The site on this target, a nucleotidyltransferase family protein from Luteipulveratus sp. YIM 133132, poses a mixed chemical problem. Exposed hydrophobic side chains lie among acidic and other polar groups on a helix and a neighbouring strand, so a binder must cover the former without stranding the latter. All structures and outcomes here are computed predictions of the interface, not measurements.

Target sequence: MRPSIALRRHRAEAERVAARHRAVEMRVFGSVAWGEDRPGSDLDLLASFAPDASLFDQVELAQELEDLLGVRVDVVSAAAQGPAPTSSAPPPSRGDRRPC

Starting binder, a 92-residue miniprotein: PKLSKKEKRRLLYLYRVIRKEIEEAAKQSGLYKKVFKDPKKVKIKYNYFGKEGEFSYEEIIDLYLKEYAKRYGVSEEYIKELKKEFLRRIKQ

Structure prediction before any mutation:
Amino acid sequence: MRPSIALRRHRAEAERVAARHRAVEMRVFGSVAWGEDRPGSDLDLLASFAPDASLFDQVELAQELEDLLGVRVDVVSAAAQGPAPTSSAPPPSRGDRRPC
Amino acid sequence: PKLSKKEKRRLLYLYRVIRKEIEEAAKQSGLYKKVFKDPKKVKIKYNYFGKEGEFSYEEIIDLYLKEYAKRYGVSEEYIKELKKEFLRRIKQ
């Protein structure tokens, strides 16, 4: 299944999962953002986490979304992830796309 | 020690995220491949929960695995085995 279709079908539950892991905003990027995703493509997400989140919230968010959507999920943290991030700048090439 | 399938998947994802963080930090320092070739001695600039310092790959793994043990309640003996596995995977 294409990641874009999987995300659209499960949007409400995906938003609840994100909230449980302190993700205050999520945006798609990569092939989904460009409308170029195919079966087997990753779902690439840029997440902004609340200040008290940790790397473990990022890890658990990705895992639960993979379980929910049945596709591989890669979550990149925006710089708002509390005091821990060093050089992991988000790589969105088009910031005009939003999570479904 | 035995882990559920869910725990194994979580650990593999944690490994991937940590490795990506270290790769990016090492690239900024010009030490990209060196930090993985000598994970005990080569140190990179890294910020762990607001504490900025120079850490080897092994030291960064130790920090995250210690927090993993606290968060998920696994034994110290198992953490030692996970550390060996994380270090083994770095050379791939």

Each variant is compared with the parent, the best design so far, and its changes are kept only if it replaces that parent. Changes always refer to the binder.

Variant 1 carries E24D and Q28L, at helix 1 positions without steady target contact, and E67Q, where helix 2 rests on the target's Phe56. Would these be considered affinity-maturing changes?

Result: No, predicted affinity stays flat. Gln67 still meets Phe56, Asp24 only grazes the target's Ala80, and Leu28 finds no partner. The binder's Arg71 loses a hydrogen bond to the target's Ser54, apparently at little cost.

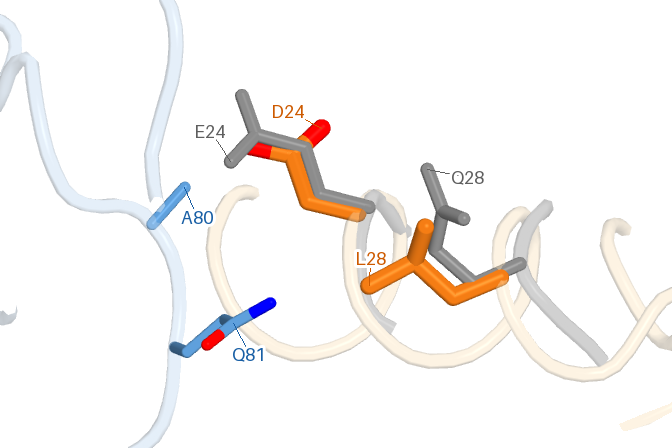
E24D and Q28L near the target's Ala80 and Gln81, with old side chains gray, new ones orange and target residues blue. Each close-up shows one of several predicted models, with close polar atoms joined by dashes; the text counts only contacts that most of the models share.

Variant 2 makes R10Y, L14D and E21L in helix 1. Leu14 lies against the target's Phe56 and Val59, Arg10 brushes its Val59 and Gln63, and Glu21 brushes its Leu55. How does the interaction change?

Result: The predicted interaction is diminished, with no reliable placement of the binder. Burying aspartate against hydrophobic groups is a plausible cause, though not an isolated one.

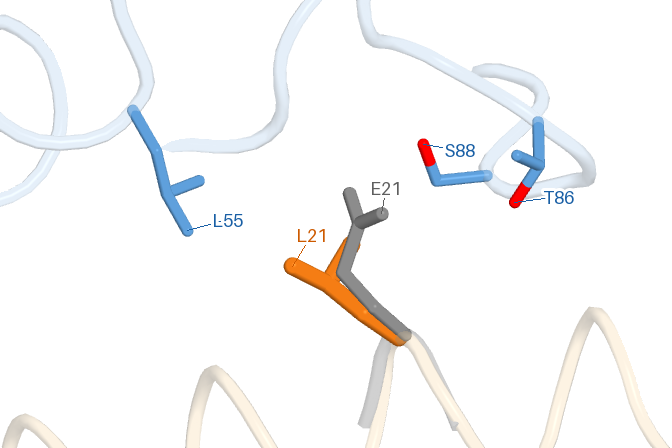
E21L, overlaid on the parent's pose, with the target's Leu55, Thr86 and Ser88.

Variant 3 makes R16K in helix 1, where the arginine sits near a like charge, the target's Arg72. Any binding penalty?

Result: None; a bonus is predicted, and this becomes the parent. The binder shifts, Lys16 forms a salt bridge with the target's Asp74, and Arg10 hydrogen-bonds to the target's Gln63, although Arg71 loses its bridge to the target's Glu60. Less repulsion and a better seating may both contribute.

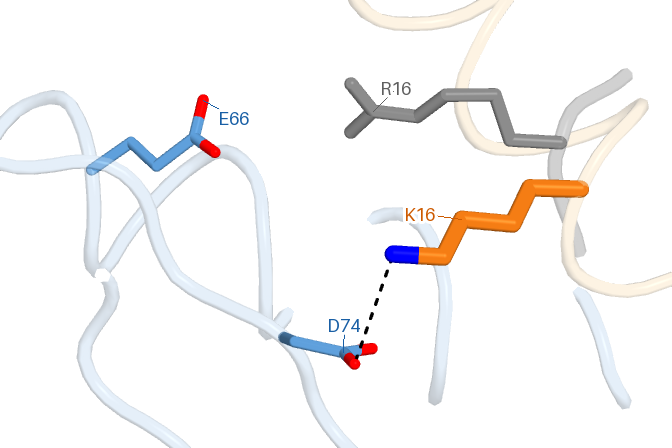
R16K with the target's Glu66 and Asp74.

Variant 4 combines K16G, E21N and Y72W. Lys16 pairs with the target's Asp74, Glu21 skims its Leu55, and Tyr72 in helix 2 hydrogen-bonds to its Glu60. What's the likely effect?

Result: Likely a large loss in binding, and no dependable pose. Glycine removes a charge pair and may loosen the helix, while tryptophan lacks tyrosine's hydroxyl; either could matter.

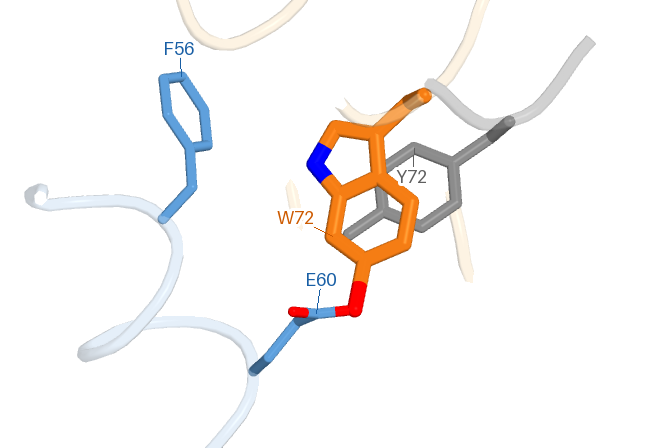
Y72W with the target's Phe56 and Glu60.

Variant 5 pairs V17I, on the target's Leu55, with R71K, on its Phe56. What is the consequence for binding?

Result: Reduced binding is predicted. Yet Ile17 also reaches the target's Gln58, and Lys71 keeps Phe56 while bridging to Glu60. These added contacts do not explain the loss.

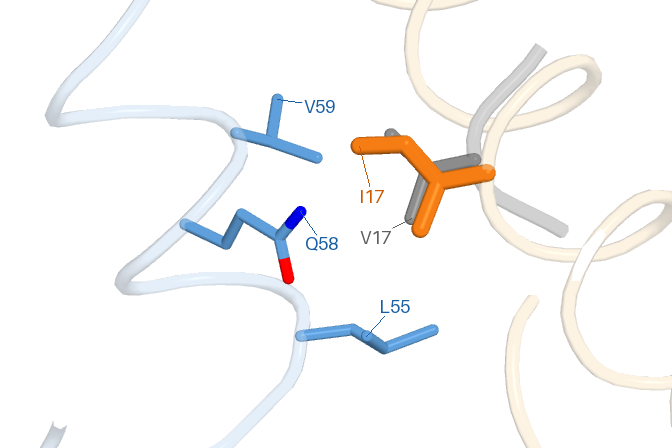
V17I with the target's Leu55, Gln58 and Val59.

Variant 6 carries E7D, E21Q and E67Y. Glu7 has no steady partner, Glu21 grazes the target's Leu55, and Glu67 lies on its Phe56. Would this mature affinity?

Result: No, predicted affinity erodes sharply, and the binder cannot be placed with confidence. The first two changes are conservative, which casts suspicion on the bulky ring at 67.

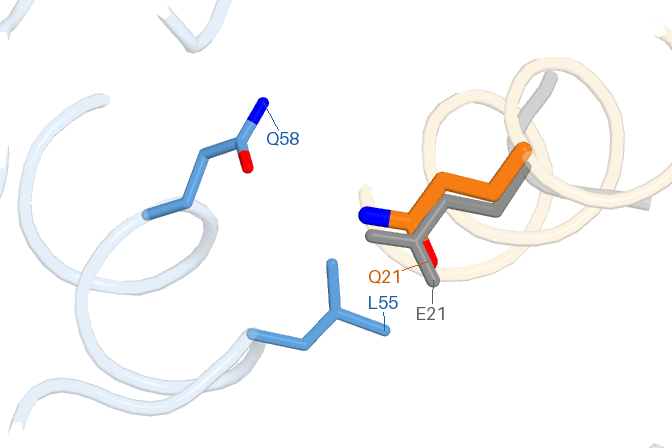
E21Q, overlaid on the parent's pose, with the target's Leu55 and Gln58.

Variant 7 makes E67F alone, replacing the glutamate against the target's Phe56. How does this alter the interaction?

Result: The modelled interaction is greatly diminished, with no trustworthy pose. Pairing aromatic rings sounds attractive, but this position seems to prefer a flexible polar side chain.

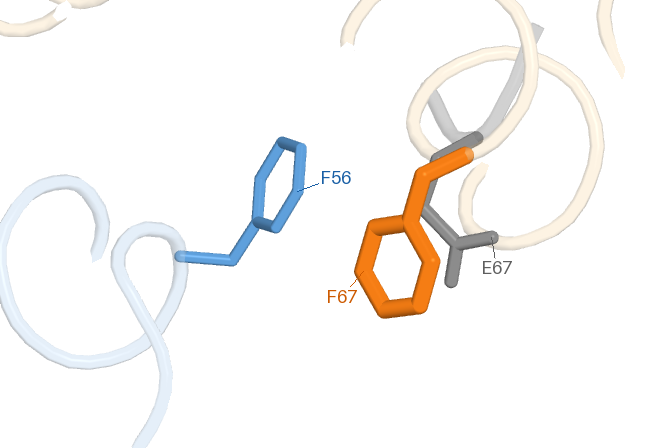
E67F with the target's Phe56.

Variant 8 makes Q28K, at a helix 1 position clear of the target. Any binding penalty?

Result: None is predicted, and no bonus either. Lys28 also stays clear, presumably in solvent. A new contact between the binder's Arg9 and the target's Glu66 makes no evident difference.

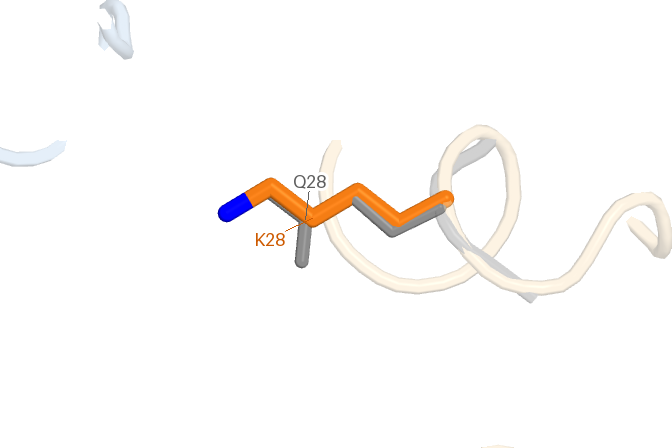
Q28K, with no target residue close enough to draw.

Variant 9 makes K20E, reversing a helix 1 charge that just brushes the target's Val76. What's the likely effect?

Result: Likely no real change in binding. Glu20 holds no steady contact, and the lysine probably contributed little.

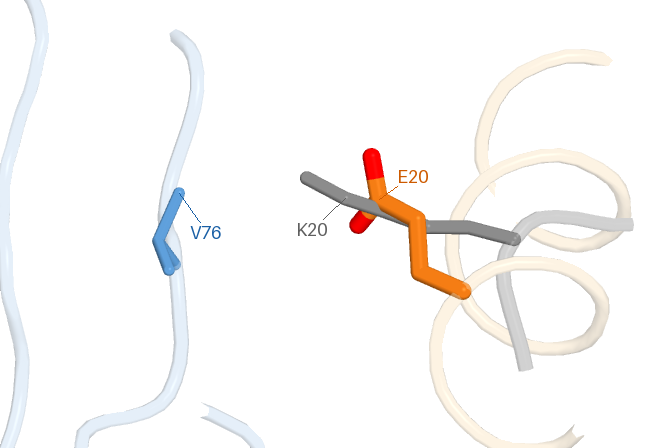
K20E with the target's Val76.

Variant 10 combines Y13R, E67R and Y72E. Tyr13 in helix 1 covers the target's Val59 and Ala62 and hydrogen-bonds to its Asp74 and Val75 backbone. Glu67 touches the target's Phe56, and Tyr72 bonds to its Glu60. What follows for binding?

Result: Greatly reduced binding is predicted, without a credible pose. Losing both tyrosines and placing an acid near Glu60 are likely liabilities, but the blame cannot be divided.

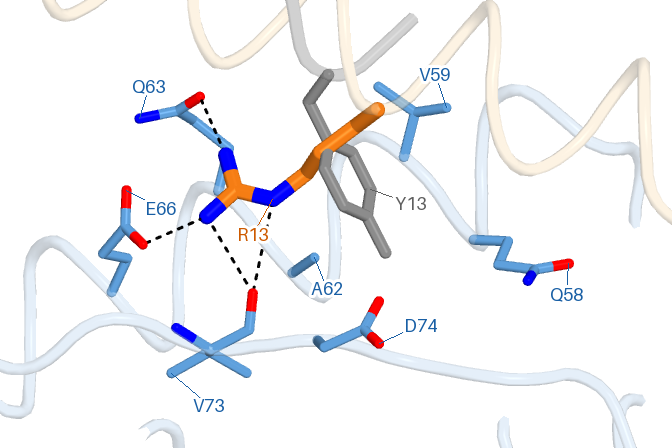
Y13R with target residues including Val59, Ala62 and Asp74.

Variant 11 carries E7D and Q28K, both out of contact, and K16R, at the lysine paired with the target's Asp74. Are these affinity-maturing changes?

Result: No, predicted affinity erodes. Arg16 still bridges to Asp74, so that pairing alone cannot explain lysine's earlier advantage. Arg71 regains the target's Glu60, while the binder's Phe49 loses the target's Phe56. The cause remains unclear.

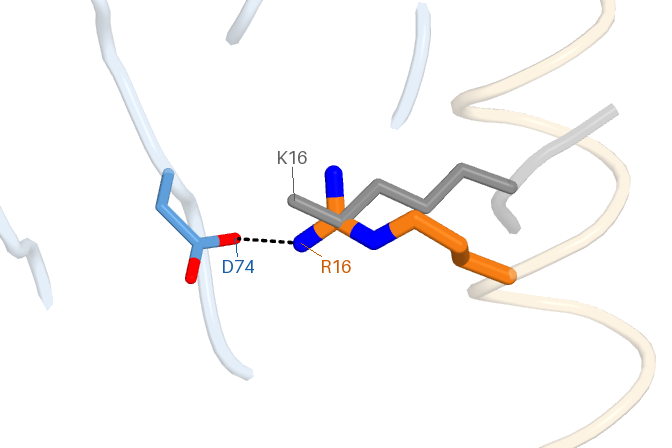
K16R with the target's Asp74.

Variant 12 makes R19F and E24H, at helix 1 positions without steady partners, and F49G, in a loop resting on the target's Ser54 and Phe56. How is the interaction altered?

Result: The predicted interaction is enhanced, and this becomes the parent. His24 settles against the target's Pro85, while Phe19 and Gly49 make no lasting contact. The histidine ring may extend the interface, though no change is isolated, and the loop's phenylalanine appears dispensable.

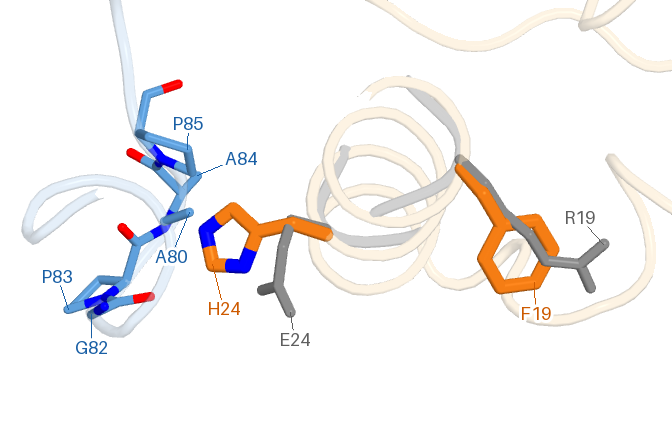
E24H and R19F, with the target's Ala80, Gly82, Pro83, Ala84 and Pro85.

Variant 13 makes E67N and R71L, at helix 2 residues that both lie on the target's Phe56. Any binding penalty?

Result: Yes, a heavy predicted penalty, with no reliable pose. Both replacements are shorter and uncharged, so they may fail to cover the ring while keeping polar tips in water.

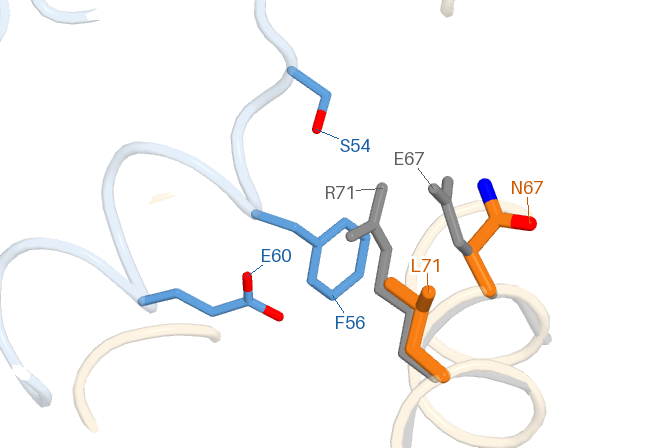
R71L and E67N, overlaid on the parent's pose, with the target's Ser54, Phe56 and Glu60.

Variant 14 combines L14G, E21A and Y72M. Leu14 contacts the target's Phe56 and Val59, Glu21 now rests on its Leu55, and Tyr72 meets its Phe56 and Glu60. What's the likely effect?

Result: Likely a loss in binding. All three replacements make only glancing contact, the binder shifts, and its Tyr64 leaves Leu55. New contacts, including a bridge from Arg10 to Glu60, seem unable to offset the thinner hydrophobic cover.

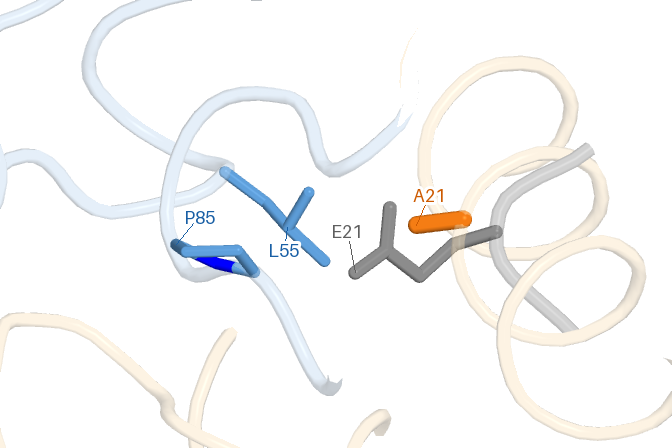
E21A with the target's Leu55 and Pro85.

Variant 15 makes R10H, where the arginine now lies along the target's Val59 and Gln63 and hydrogen-bonds to the latter. What is the consequence for binding?

Result: Reduced binding is expected. His10 keeps the bond to Gln63 but misses Val59, and the binder's Lys6 loses a backbone hydrogen bond with Gln63. Histidine probably lacks the reach.

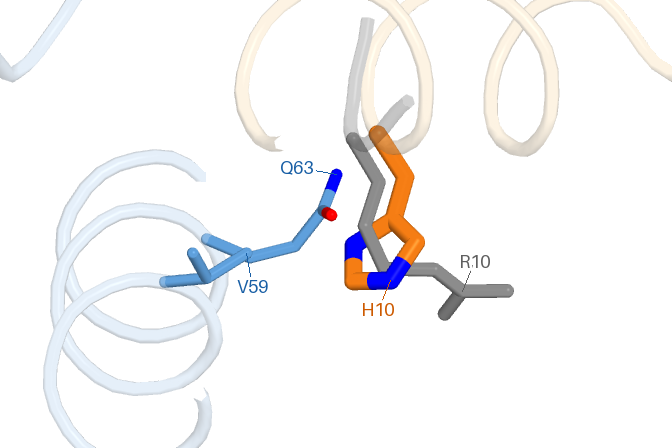
R10H with the target's Val59 and Gln63.

Variant 16 makes E67L, at the glutamate touching the target's Phe56. Would this be an affinity-maturing change?

Result: No, predicted affinity erodes severely. Leu67 touches Phe56, but the binder's Tyr64 no longer does. Leucine may disturb the neighbouring packing; glutamine, which retains glutamate's shape and polarity, was tolerated.

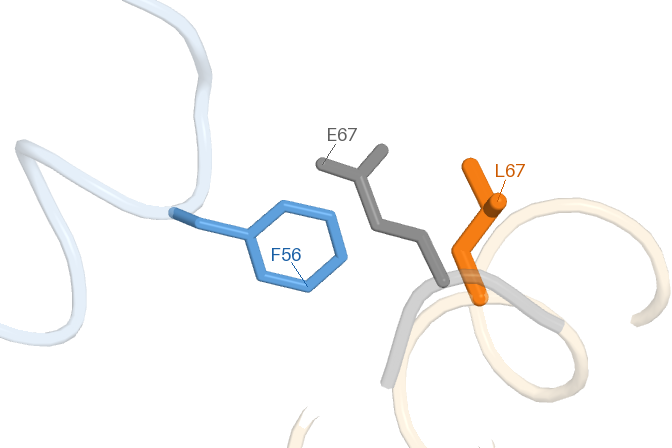
E67L with the target's Phe56.

Variant 17 makes R10L, again at the arginine that covers the target's Val59 and bonds to its Gln63. How does the interaction change?

Result: The predicted interaction is greatly diminished. Leu10 touches both residues but cannot form the hydrogen bond. Taken with histidine, this suggests that the position needs both length and a polar tip.

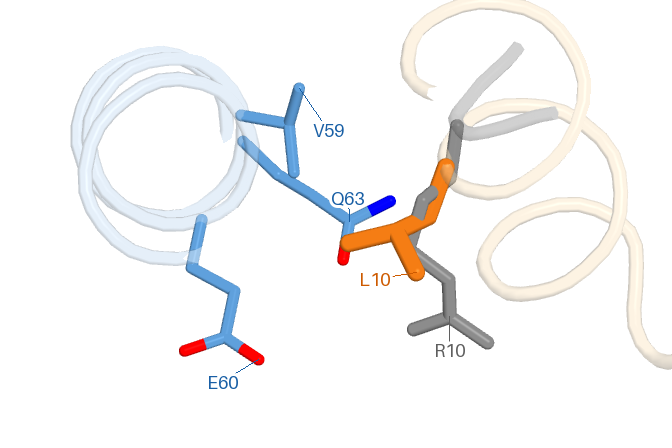
R10L with the target's Val59, Glu60 and Gln63.

Variant 18 makes K20R in helix 1 and L82E in helix 3, where neither residue has a steady target contact. Any binding penalty?

Result: None; a bonus is predicted, and this becomes the parent. Arg20 forms a salt bridge with the target's Asp74, while Glu82 stays off the interface. Arginine's longer reach is the probable explanation, though it is not tested alone.

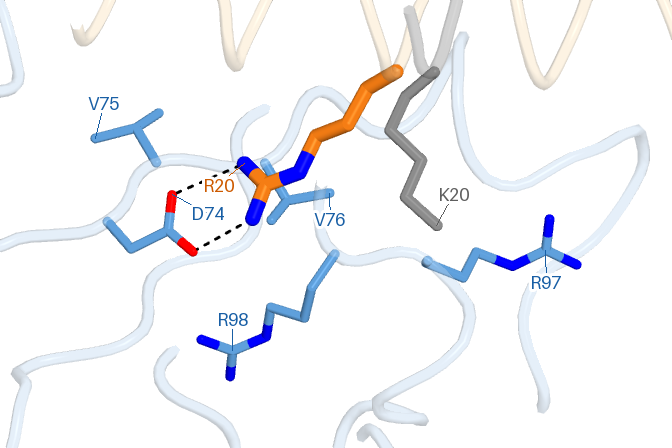
K20R with target residues including Asp74, Val75 and Val76.

Variant 19 carries F19W and K27Q, both out of contact in helix 1, and R20Q, at the arginine paired with the target's Asp74. What's the likely effect?

Result: Likely a large loss in binding. The binder shifts, and none of the new residues holds a target contact. The lost salt bridge probably contributes, although earlier parents managed without it.

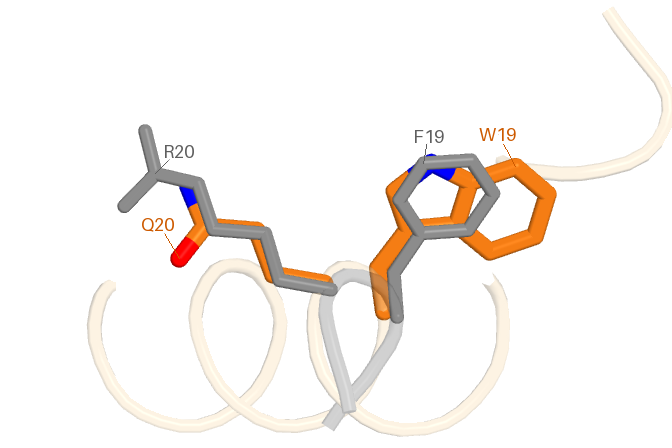
R20Q and F19W, with no target residue close enough to draw.

The best design is variant 18, carrying R16K, R19F, K20R, E24H, F49G and L82E. Its interface is modelled with confidence, and its predicted binding is far better than that of the start.

Final sequence: PKLSKKEKRRLLYLYKVIFREIEHAAKQSGLYKKVFKDPKKVKIKYNYGGKEGEFSYEEIIDLYLKEYAKRYGVSEEYIKEEKKEFLRRIKQ

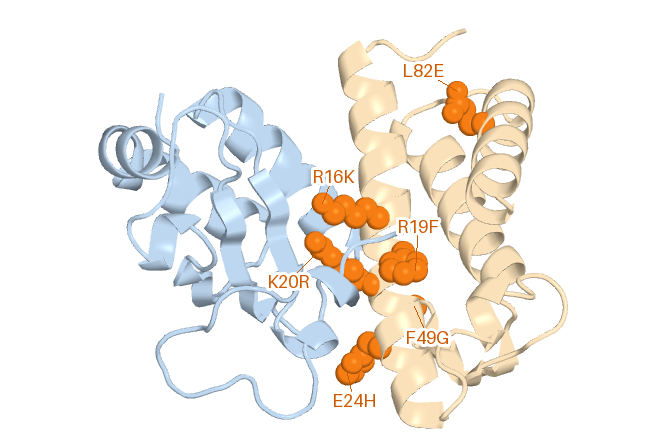
The final complex, with the target pale blue, the binder pale orange and changed side chains as orange spheres.

The predictions favor covering the target's Leu55, Phe56 and Val59 with the binder's Leu14, Val17, Tyr64 and Tyr68. They favor tyrosines that both pack and hydrogen-bond, Tyr13 toward the target's Asp74 and Val75, and Tyr72 toward its Glu60. Around this core they favor long polar side chains: Arg10 for the target's Gln63, Lys16 and Arg20 for its Asp74, and Arg71 with glutamate or glutamine at 67 beside its Phe56. His24, finally modelled against the target's Ala80 and Gln81, may secure the edge. They argue against hydrophobic replacements at binder positions 10 and 67 and, less directly, against shrinking or charging Leu14 or giving up either hydrogen-bonding tyrosine.